User: A leucine near the start of my target, a four helix bundle protein, offers a greasy spot in an otherwise rather charged site. How does my minibinder meet it?

Target: MNTFRDLLIWQKSMNLVTEIYQITNSFPKEEIYGLSSQIRRSSVSIPSNIAEGYGRDGNNDYLKFLNIAMSSLFEMQTQLEISFNLKYLSENRFNKINGESREIERMLSAFIRKIKARK

Starting binder: MSFFARVLEQIRDPEFRRIFAEEARRAAEENGSEYARELLRYIEEGIELTEEELIDLFATDPFLNAAYFRALRRAAERRARQ

Predicted starting complex, target first:
């Protein structure tokens, strides 16, 4: 069994990716190579970097990938809010996905803090 | 409802709490999970957890998380049996 798959933050990030792909299917077709593509790419980067960091020896390498995951999360959150301001998704959909992303943010912040505290 | 708020609600249910405690004990004993051991202490002492405390316990520990999902499956299986 691969232990990064048992990380809650990876599991929740994978679910977030699925939701991003689902909502972007309803975006205007002119966004296929714009906002839809951009937010999908940033969302995929989150669990990808969590998993890649997990396989690294040493805390500094792990922190590098976790920080990339955090940056990708902020990028995705920004793109999600842009999508909401353009009225591409409902307030209820935005609040749900944004809330899930902020829960991931809290977890990732705690994760980074704990890795930094290791000696 | 957030994920951790749902976990807190589930821990208030005596049957789920017992199942989760069993799985947490297994994670502590078989995998050496310090965070599963700490969760078990909260449950056994009757101390109410906050969302922040739950996030902190789950943040880096795949064994505690696996224990939670095993508990979820066991609880679901019992409901299906009636």
């Amino acid at each position: 069994m691969n232990t990064f798959r048992d990380l809650l933050i990876w599991q929740k990030s994978m679910n977030l990716v699925t939701e991003i792909y689902q909502i972007t299917n309803s975006f205007p077709k002119e966004e296929i190579y714009g906002l839809s593509s951009q937010i999908r790419r940033s969302s995929v980067s989150i669990p990808s970097n969590i998993a890649e960091g997990y396989g690294r020896d040493g805390n500094n390498d792990y922190l590098k990938f976790l920080n990339i995951a955090m940056s990708s999360l902020f990028e995705m959150q920004t793109q999600l809010e842009i999508s909401f301001n353009l009225k591409y998704l409902s307030e209820n959909r935005f609040n749900k996905i944004n809330g899930e992303s902020r829960e991931i943010e809290r977890m990732l912040s705690a994760f980074i803090r704990k890795i930094k505290a290791r000696k | 409802m957030s994920f951790f708020a749902r976990v807190l609600e589930q821990i208030r249910d005596p049957e789920f709490r017992r199942i989760f405690a069993e799985e947490a004990r297994r994670a502590a004993e078989e995998n050496g999970s310090e965070y599963a051991r700490e969760l078990l202490r909260y449950i056994e002492e009757g101390i109410e957890l906050t969302e922040e405390e739950l996030i902190d316990l789950f943040a880096t520990d795949p064994f505690l998380n696996a224990a939670y999902f095993r508990a979820l499956r066991r609880a679901a299986e019992r409901r299906a049996r009636q």

Expert: That is target Leu8, against which binder Phe3, Phe4, Phe58, Asn65 and Phe69 gather. The binder's fourth helix also lies along the target's basic stretch, from Arg106 to Lys114. Every structure and effect here is a computed prediction, with nothing measured in a lab.

User: What happens if the binder takes tyrosine 35 to alanine, alanine 59 to asparagine and threonine 60 to serine?

Expert: Predicted affinity falls sharply, and no reliable complex emerges. All three original residues touch target Lys114, Tyr35 through a hydrogen bond, so disturbing them together may loosen that patch.

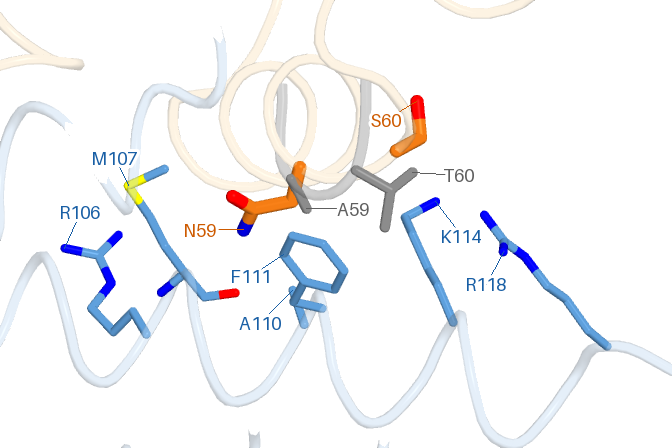
Alanine 59 to asparagine and threonine 60 to serine, overlaid on the earlier pose near target Ala110 and Lys114, with old side chains gray, new ones orange and target residues blue. Each close-up shows one of several predicted models, with close polar atoms joined by dashes; the text follows the consensus of the predictions, so the two can differ.

User: What about asparagine 31 to histidine, tyrosine 35 to aspartate and phenylalanine 58 to isoleucine?

Expert: This variant is predicted to bind better and becomes the incumbent, the design that further substitutions build on. In the binder's third helix, Asp35 replaces a hydrogen bond to target Lys114 with a salt bridge. That charge pairing plausibly contributes, since Ile58 only grazes target Leu8 and His31 makes no lasting contact, but its effect is not isolated.

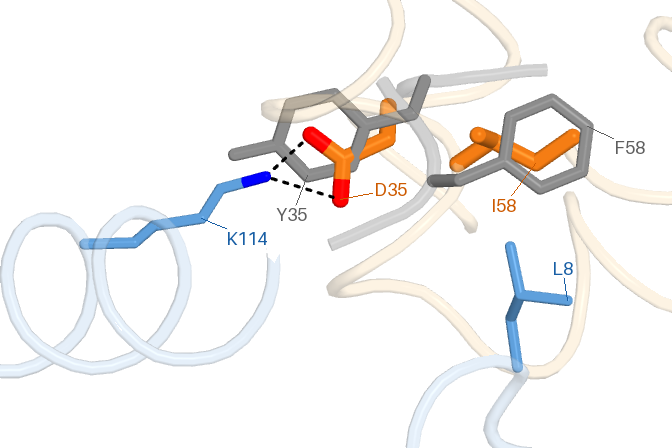
Tyrosine 35 to aspartate and phenylalanine 58 to isoleucine, with target Lys114 and Leu8.

User: And isoleucine 58 to leucine with proline 62 to valine?

Expert: Predicted affinity decreases. Leu58 loses the faint contact with target Leu8, while Val62, in the fifth helix, rests against target Asn2 as well as Asp6 and Leu7. These contacts do not clearly explain the decline.

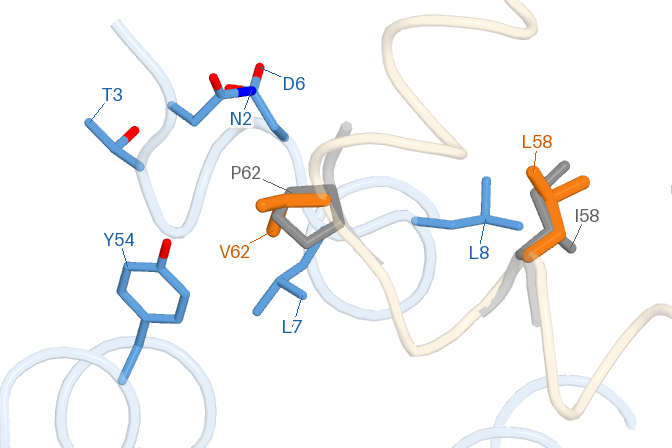
Isoleucine 58 to leucine and proline 62 to valine, near target Asn2, Asp6 and Leu8.

User: Aspartate 35 to lysine with phenylalanine 69 to leucine?

Expert: The pair is expected to hurt badly, leaving the binder's placement uncertain. Lys35 puts a positive charge where an acid pairs with target Lys114, suggesting repulsion. Losing the Phe69 ring, which brushes target Leu8 and Gln11, may also matter.

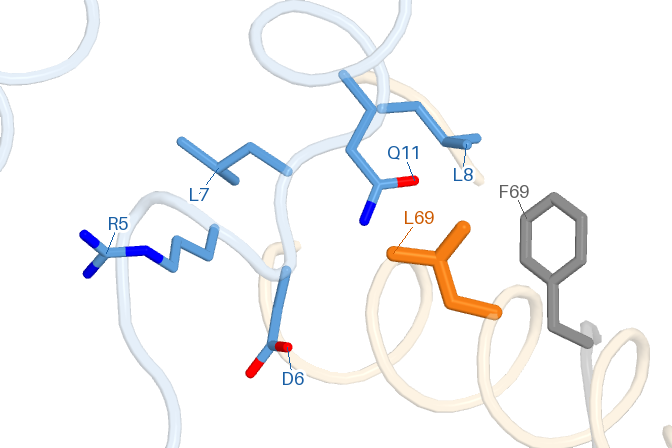
Phenylalanine 69 to leucine, beside target Leu8 and Gln11.

User: How about aspartate 35 to glutamate, glutamate 51 to aspartate and glutamate 52 to aspartate?

Expert: Predicted affinity falls steeply, with no dependable docking. In the incumbent, Asp35 pairs with target Lys114, and both glutamates with target Arg106. The charges are preserved, so side-chain reach probably matters somewhere among them.

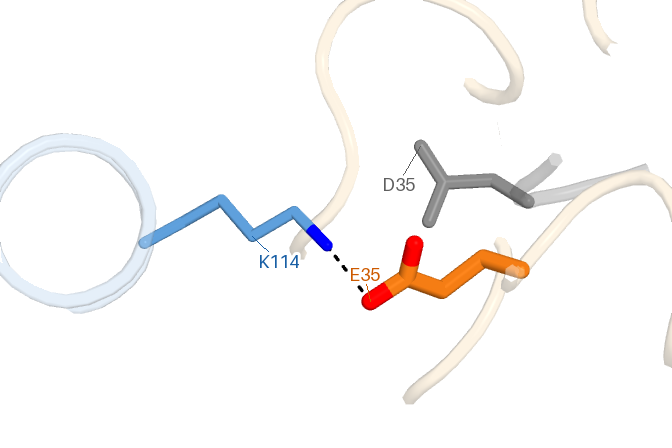
Aspartate 35 to glutamate, with target Lys114.

User: Isoleucine 55 to valine and aspartate 56 to asparagine?

Expert: This variant is predicted to bind far worse. In the fourth helix, the shorter Val55 only skims target Arg106 and Met107, and neutral Asn56 keeps a backbone hydrogen bond to target Lys114 but loses the salt bridge to Arg113. Binder Glu52 also loses its bridge to Arg106.

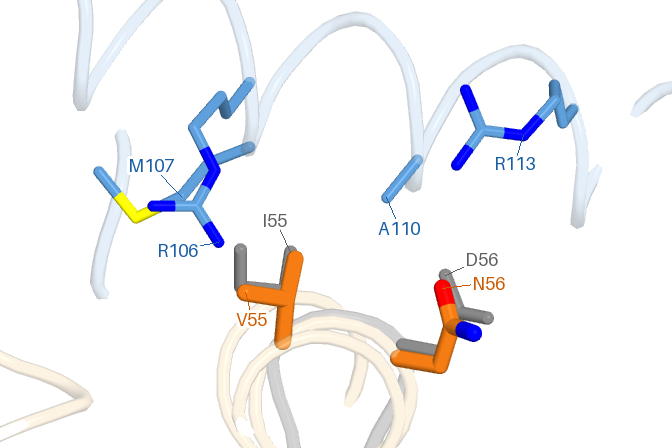
Isoleucine 55 to valine and aspartate 56 to asparagine, near target Arg106, Met107 and Arg113.

User: What of serine 2 to aspartate, isoleucine 55 to aspartate and alanine 59 to tryptophan?

Expert: Predicted affinity decreases greatly, and the binding mode is unresolved. Ser2 hardly reaches target Glu103, but Ile55 and Ala59 both sit against target Met107, where a charge or a bulky ring probably fits poorly.

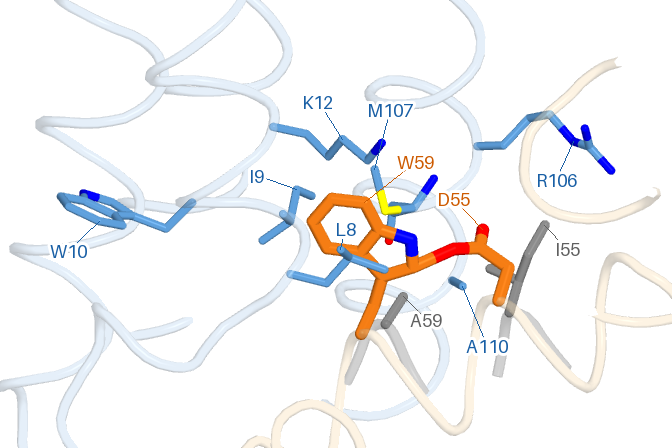
Isoleucine 55 to aspartate and alanine 59 to tryptophan, overlaid on the earlier pose near target Met107.

User: Serine 2 to arginine, aspartate 56 to glutamine and asparagine 65 to valine?

Expert: These are expected to hurt severely, and no convincing complex forms. Gln56 lacks the charge that pairs with target Arg113, and valine's side chain cannot reproduce Asn65's hydrogen bonds to target Gln11 and the Asp6 backbone. Either loss could contribute.

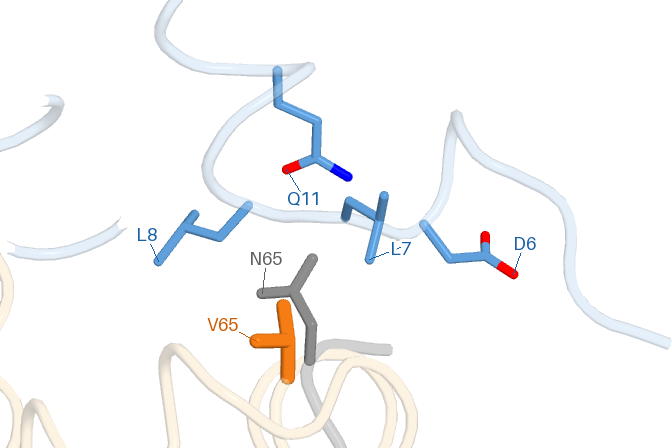
Asparagine 65 to valine, among target Asp6, Leu8 and Gln11.

User: And glutamate 51 to methionine with isoleucine 58 to alanine?

Expert: Predicted affinity falls a long way, without a settled interface. Met51 cannot form the salt bridge to target Arg106, and Ala58 offers less hydrophobic surface near target Leu8. Their effects cannot be separated.

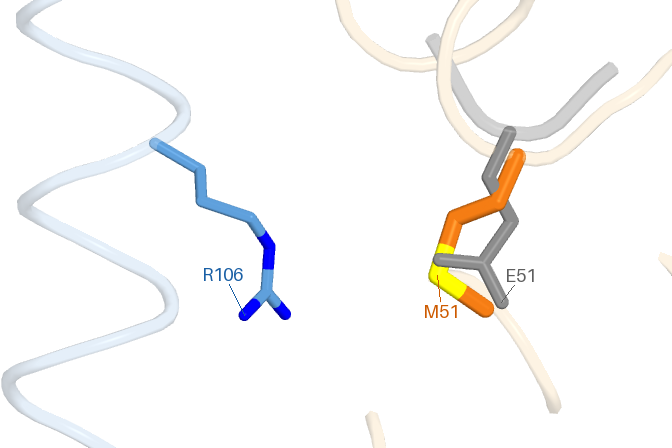
Glutamate 51 to methionine, beside target Arg106.

User: Aspartate 35 to tryptophan, phenylalanine 63 to leucine and asparagine 65 to leucine?

Expert: The variant is predicted to bind much worse and cannot be placed reliably. Hydrophobic groups replace the polar partners of target Lys114, Asp6 and Gln11, a likely cost. The Phe63 ring against target Asn2 goes too.

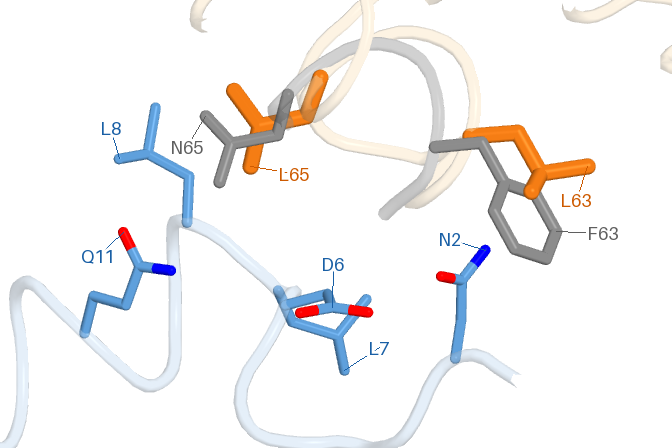
Phenylalanine 63 to leucine and asparagine 65 to leucine, near target Asn2, Asp6 and Gln11.

User: How do alanine 59 to threonine and phenylalanine 63 to serine fare?

Expert: Predicted affinity decreases sharply, leaving the arrangement in doubt. Branched Thr59 may crowd target Met107, while little Ser63 may fail to cover target Asn2 as the ring does.

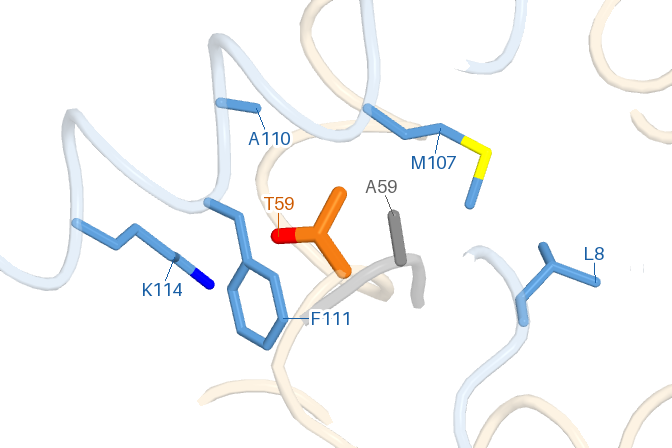
Alanine 59 to threonine, with target Met107, Ala110 and Phe111.

User: Leucine 57 to tyrosine, alanine 59 to phenylalanine and asparagine 65 to aspartate?

Expert: Together they are expected to hurt greatly, giving no trustworthy structure of the complex. Leu57 has no stable target contact, but Phe59 may be too large beside target Met107, and Asp65 brings a negative charge near target Asp6.

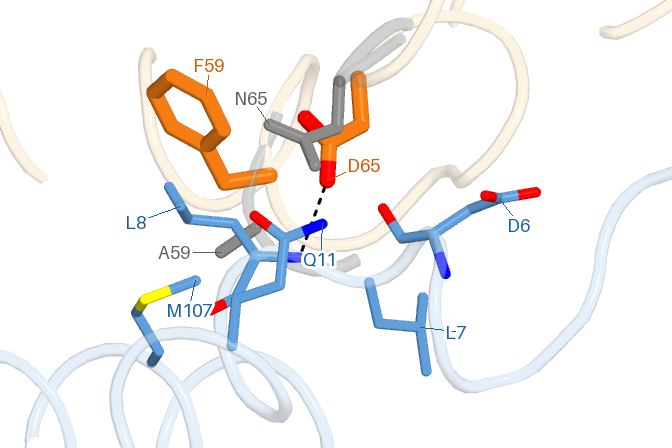
Alanine 59 to phenylalanine and asparagine 65 to aspartate, near target Met107 and Asp6.

User: What about glutamate 52 to aspartate and phenylalanine 63 to proline?

Expert: This one is predicted to bind worse. Asp52 retains the salt bridge to target Arg106, whereas Pro63 scarcely meets target Asn2. Lost packing, or proline straining the fifth helix, could be responsible.

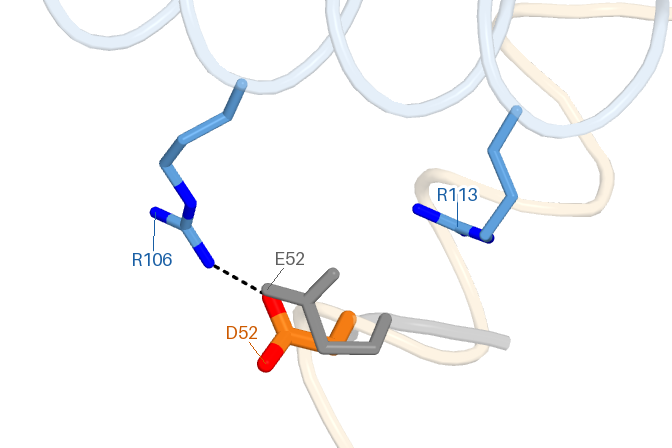
Glutamate 52 to aspartate, with target Arg106 and Arg113.

User: Phenylalanine 4 to tyrosine, glutamate 51 to glutamine and phenylalanine 63 to alanine?

Expert: Predicted affinity falls heavily, and the docking becomes uncertain. Tyr4 adds a hydroxyl where the first helix meets hydrophobic target Leu8 and Met107, Gln51 removes a charge facing target Arg106, and Ala63 drops the ring at target Asn2. Any of these might matter.

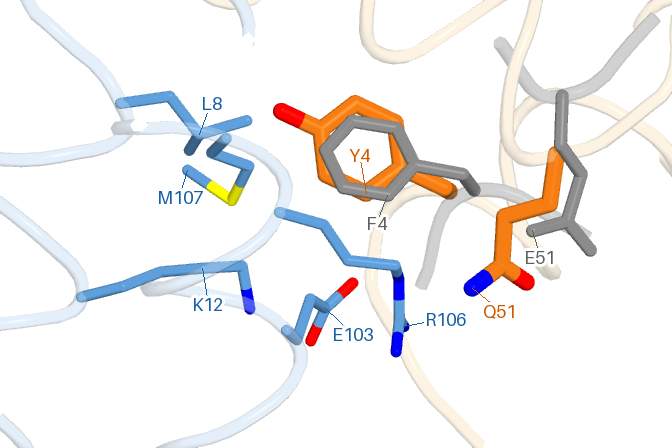
Phenylalanine 4 to tyrosine and glutamate 51 to glutamine, near target Leu8, Arg106 and Met107.

User: Isoleucine 55 to glycine, threonine 60 to lysine and phenylalanine 63 to tyrosine?

Expert: A large decrease in predicted affinity follows, with no clear binding mode. Gly55 removes the side chain lying against target Arg106 and Met107, and Lys60, in a loop, may repel target Lys114. The effect of Tyr63 near target Asn2 is unclear.

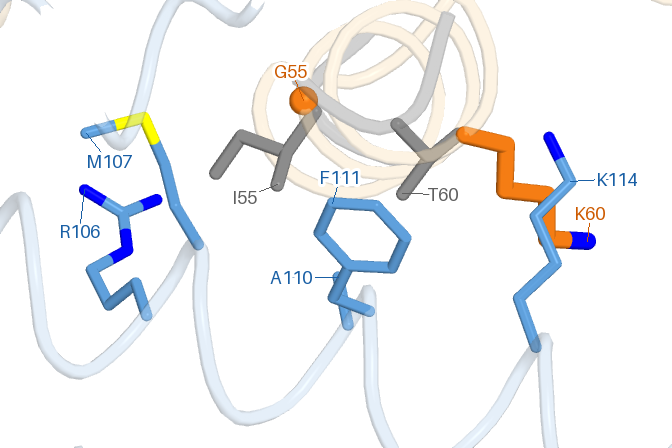
Isoleucine 55 to glycine and threonine 60 to lysine, overlaid on the earlier pose near target Met107 and Lys114.

User: And isoleucine 19 to leucine, isoleucine 58 to leucine and threonine 60 to alanine?

Expert: Predicted affinity rises, making this the incumbent. Leu58 now nestles against target Leu8, while Leu19 has no regular target contact. Ala60 keeps target Phe111 but gives up Lys114, and neighbouring Ala59 gains target Ala110 and Phe111. Binder Phe4 trades target Leu8 for Glu103. Closer seating may outweigh the losses, which include Asn65's hydrogen bond to target Asp6, though no single substitution can be credited.

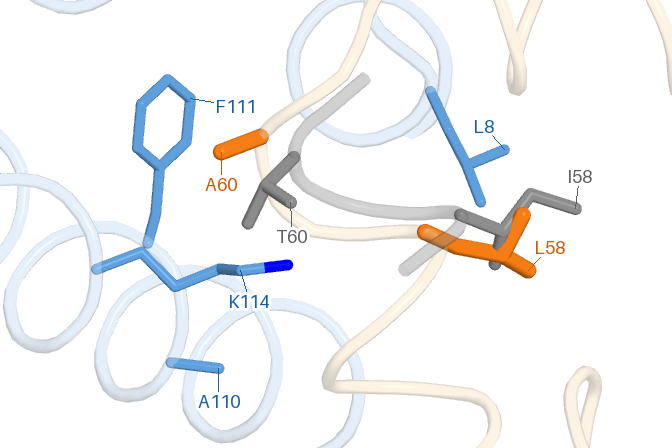
Isoleucine 58 to leucine and threonine 60 to alanine, with target Leu8, Phe111 and Lys114.

User: Glutamate 45 to serine with proline 62 to valine?

Expert: The pair is expected to help, and both are kept. Val62 exchanges a backbone hydrogen bond to target Asn2 for packing against it, retaining target Asp6 and Leu7, and binder Ala60 gains target Lys114. Ser45 makes no consistent contact. Val62 also appears in an earlier losing variant, so either its context or Ser45 may make the difference.

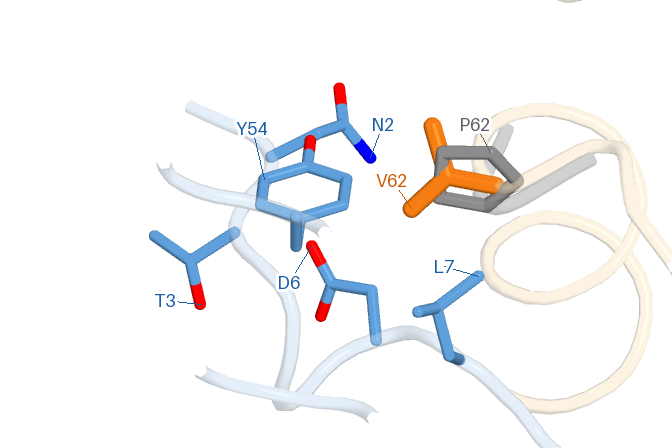
Proline 62 to valine, beside target Asn2, Asp6 and Leu7.

User: Alanine 59 to glycine, phenylalanine 63 to glutamine and alanine 66 to valine?

Expert: Predicted affinity falls sharply. Gly59 loses alanine's snug fit against target Met107, Ala110 and Phe111, a plausible cause. Gln63 swaps packing for a hydrogen bond to target Asn2, and Val66 stays against target Asp6.

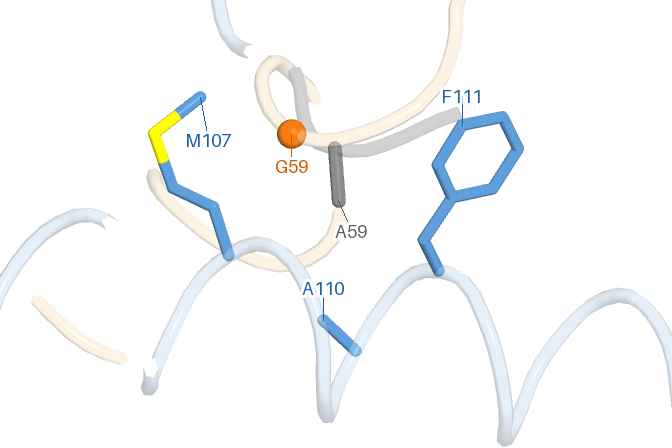
Alanine 59 to glycine, with target Met107, Ala110 and Phe111.

User: Which design comes out best?

Expert: The incumbent carrying Leu19, His31, Asp35, Ser45, Leu58, Ala60 and Val62. It has a confidently modelled interface and is predicted to bind far better than the start.

Final binder: MSFFARVLEQIRDPEFRRLFAEEARRAAEEHGSEDARELLRYIESGIELTEEELIDLLAADVFLNAAYFRALRRAAERRARQ

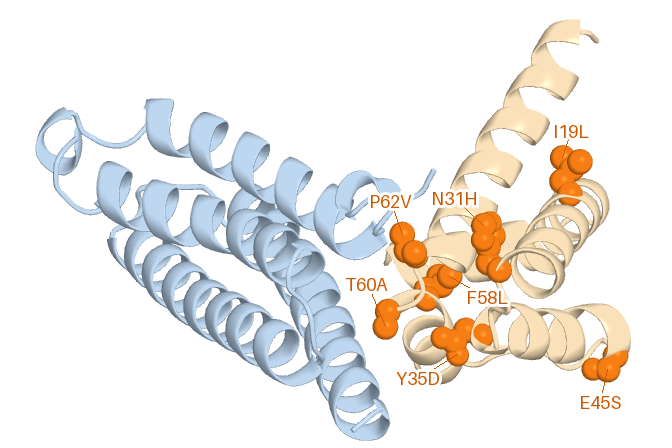
The final complex, with the target pale blue, the binder pale orange and side chains that differ from the start as orange spheres.

User: So what does this target want from a binder?

Expert: The predictions favor acids facing its basic helix: binder Asp35 for Lys114, Glu51 and Glu52 for Arg106, and Asp56 for Arg113. They also favor hydrophobic cover, with binder Phe3, Leu58 and Phe69 around target Leu8, and binder Phe4 and Ile55 on target Met107. Small alanines at binder positions 59 and 60 suit the surface by target Phe111, while binder Val62, Phe63 and hydrogen-bonding Asn65 hold the target's N-terminal segment.

The predictions disfavor neutralizing or reversing those acids, shrinking Ile55, making Ala59 larger or smaller, and replacing Phe63 or Asn65. Because the substitutions all come in groups, each of these preferences is an inference.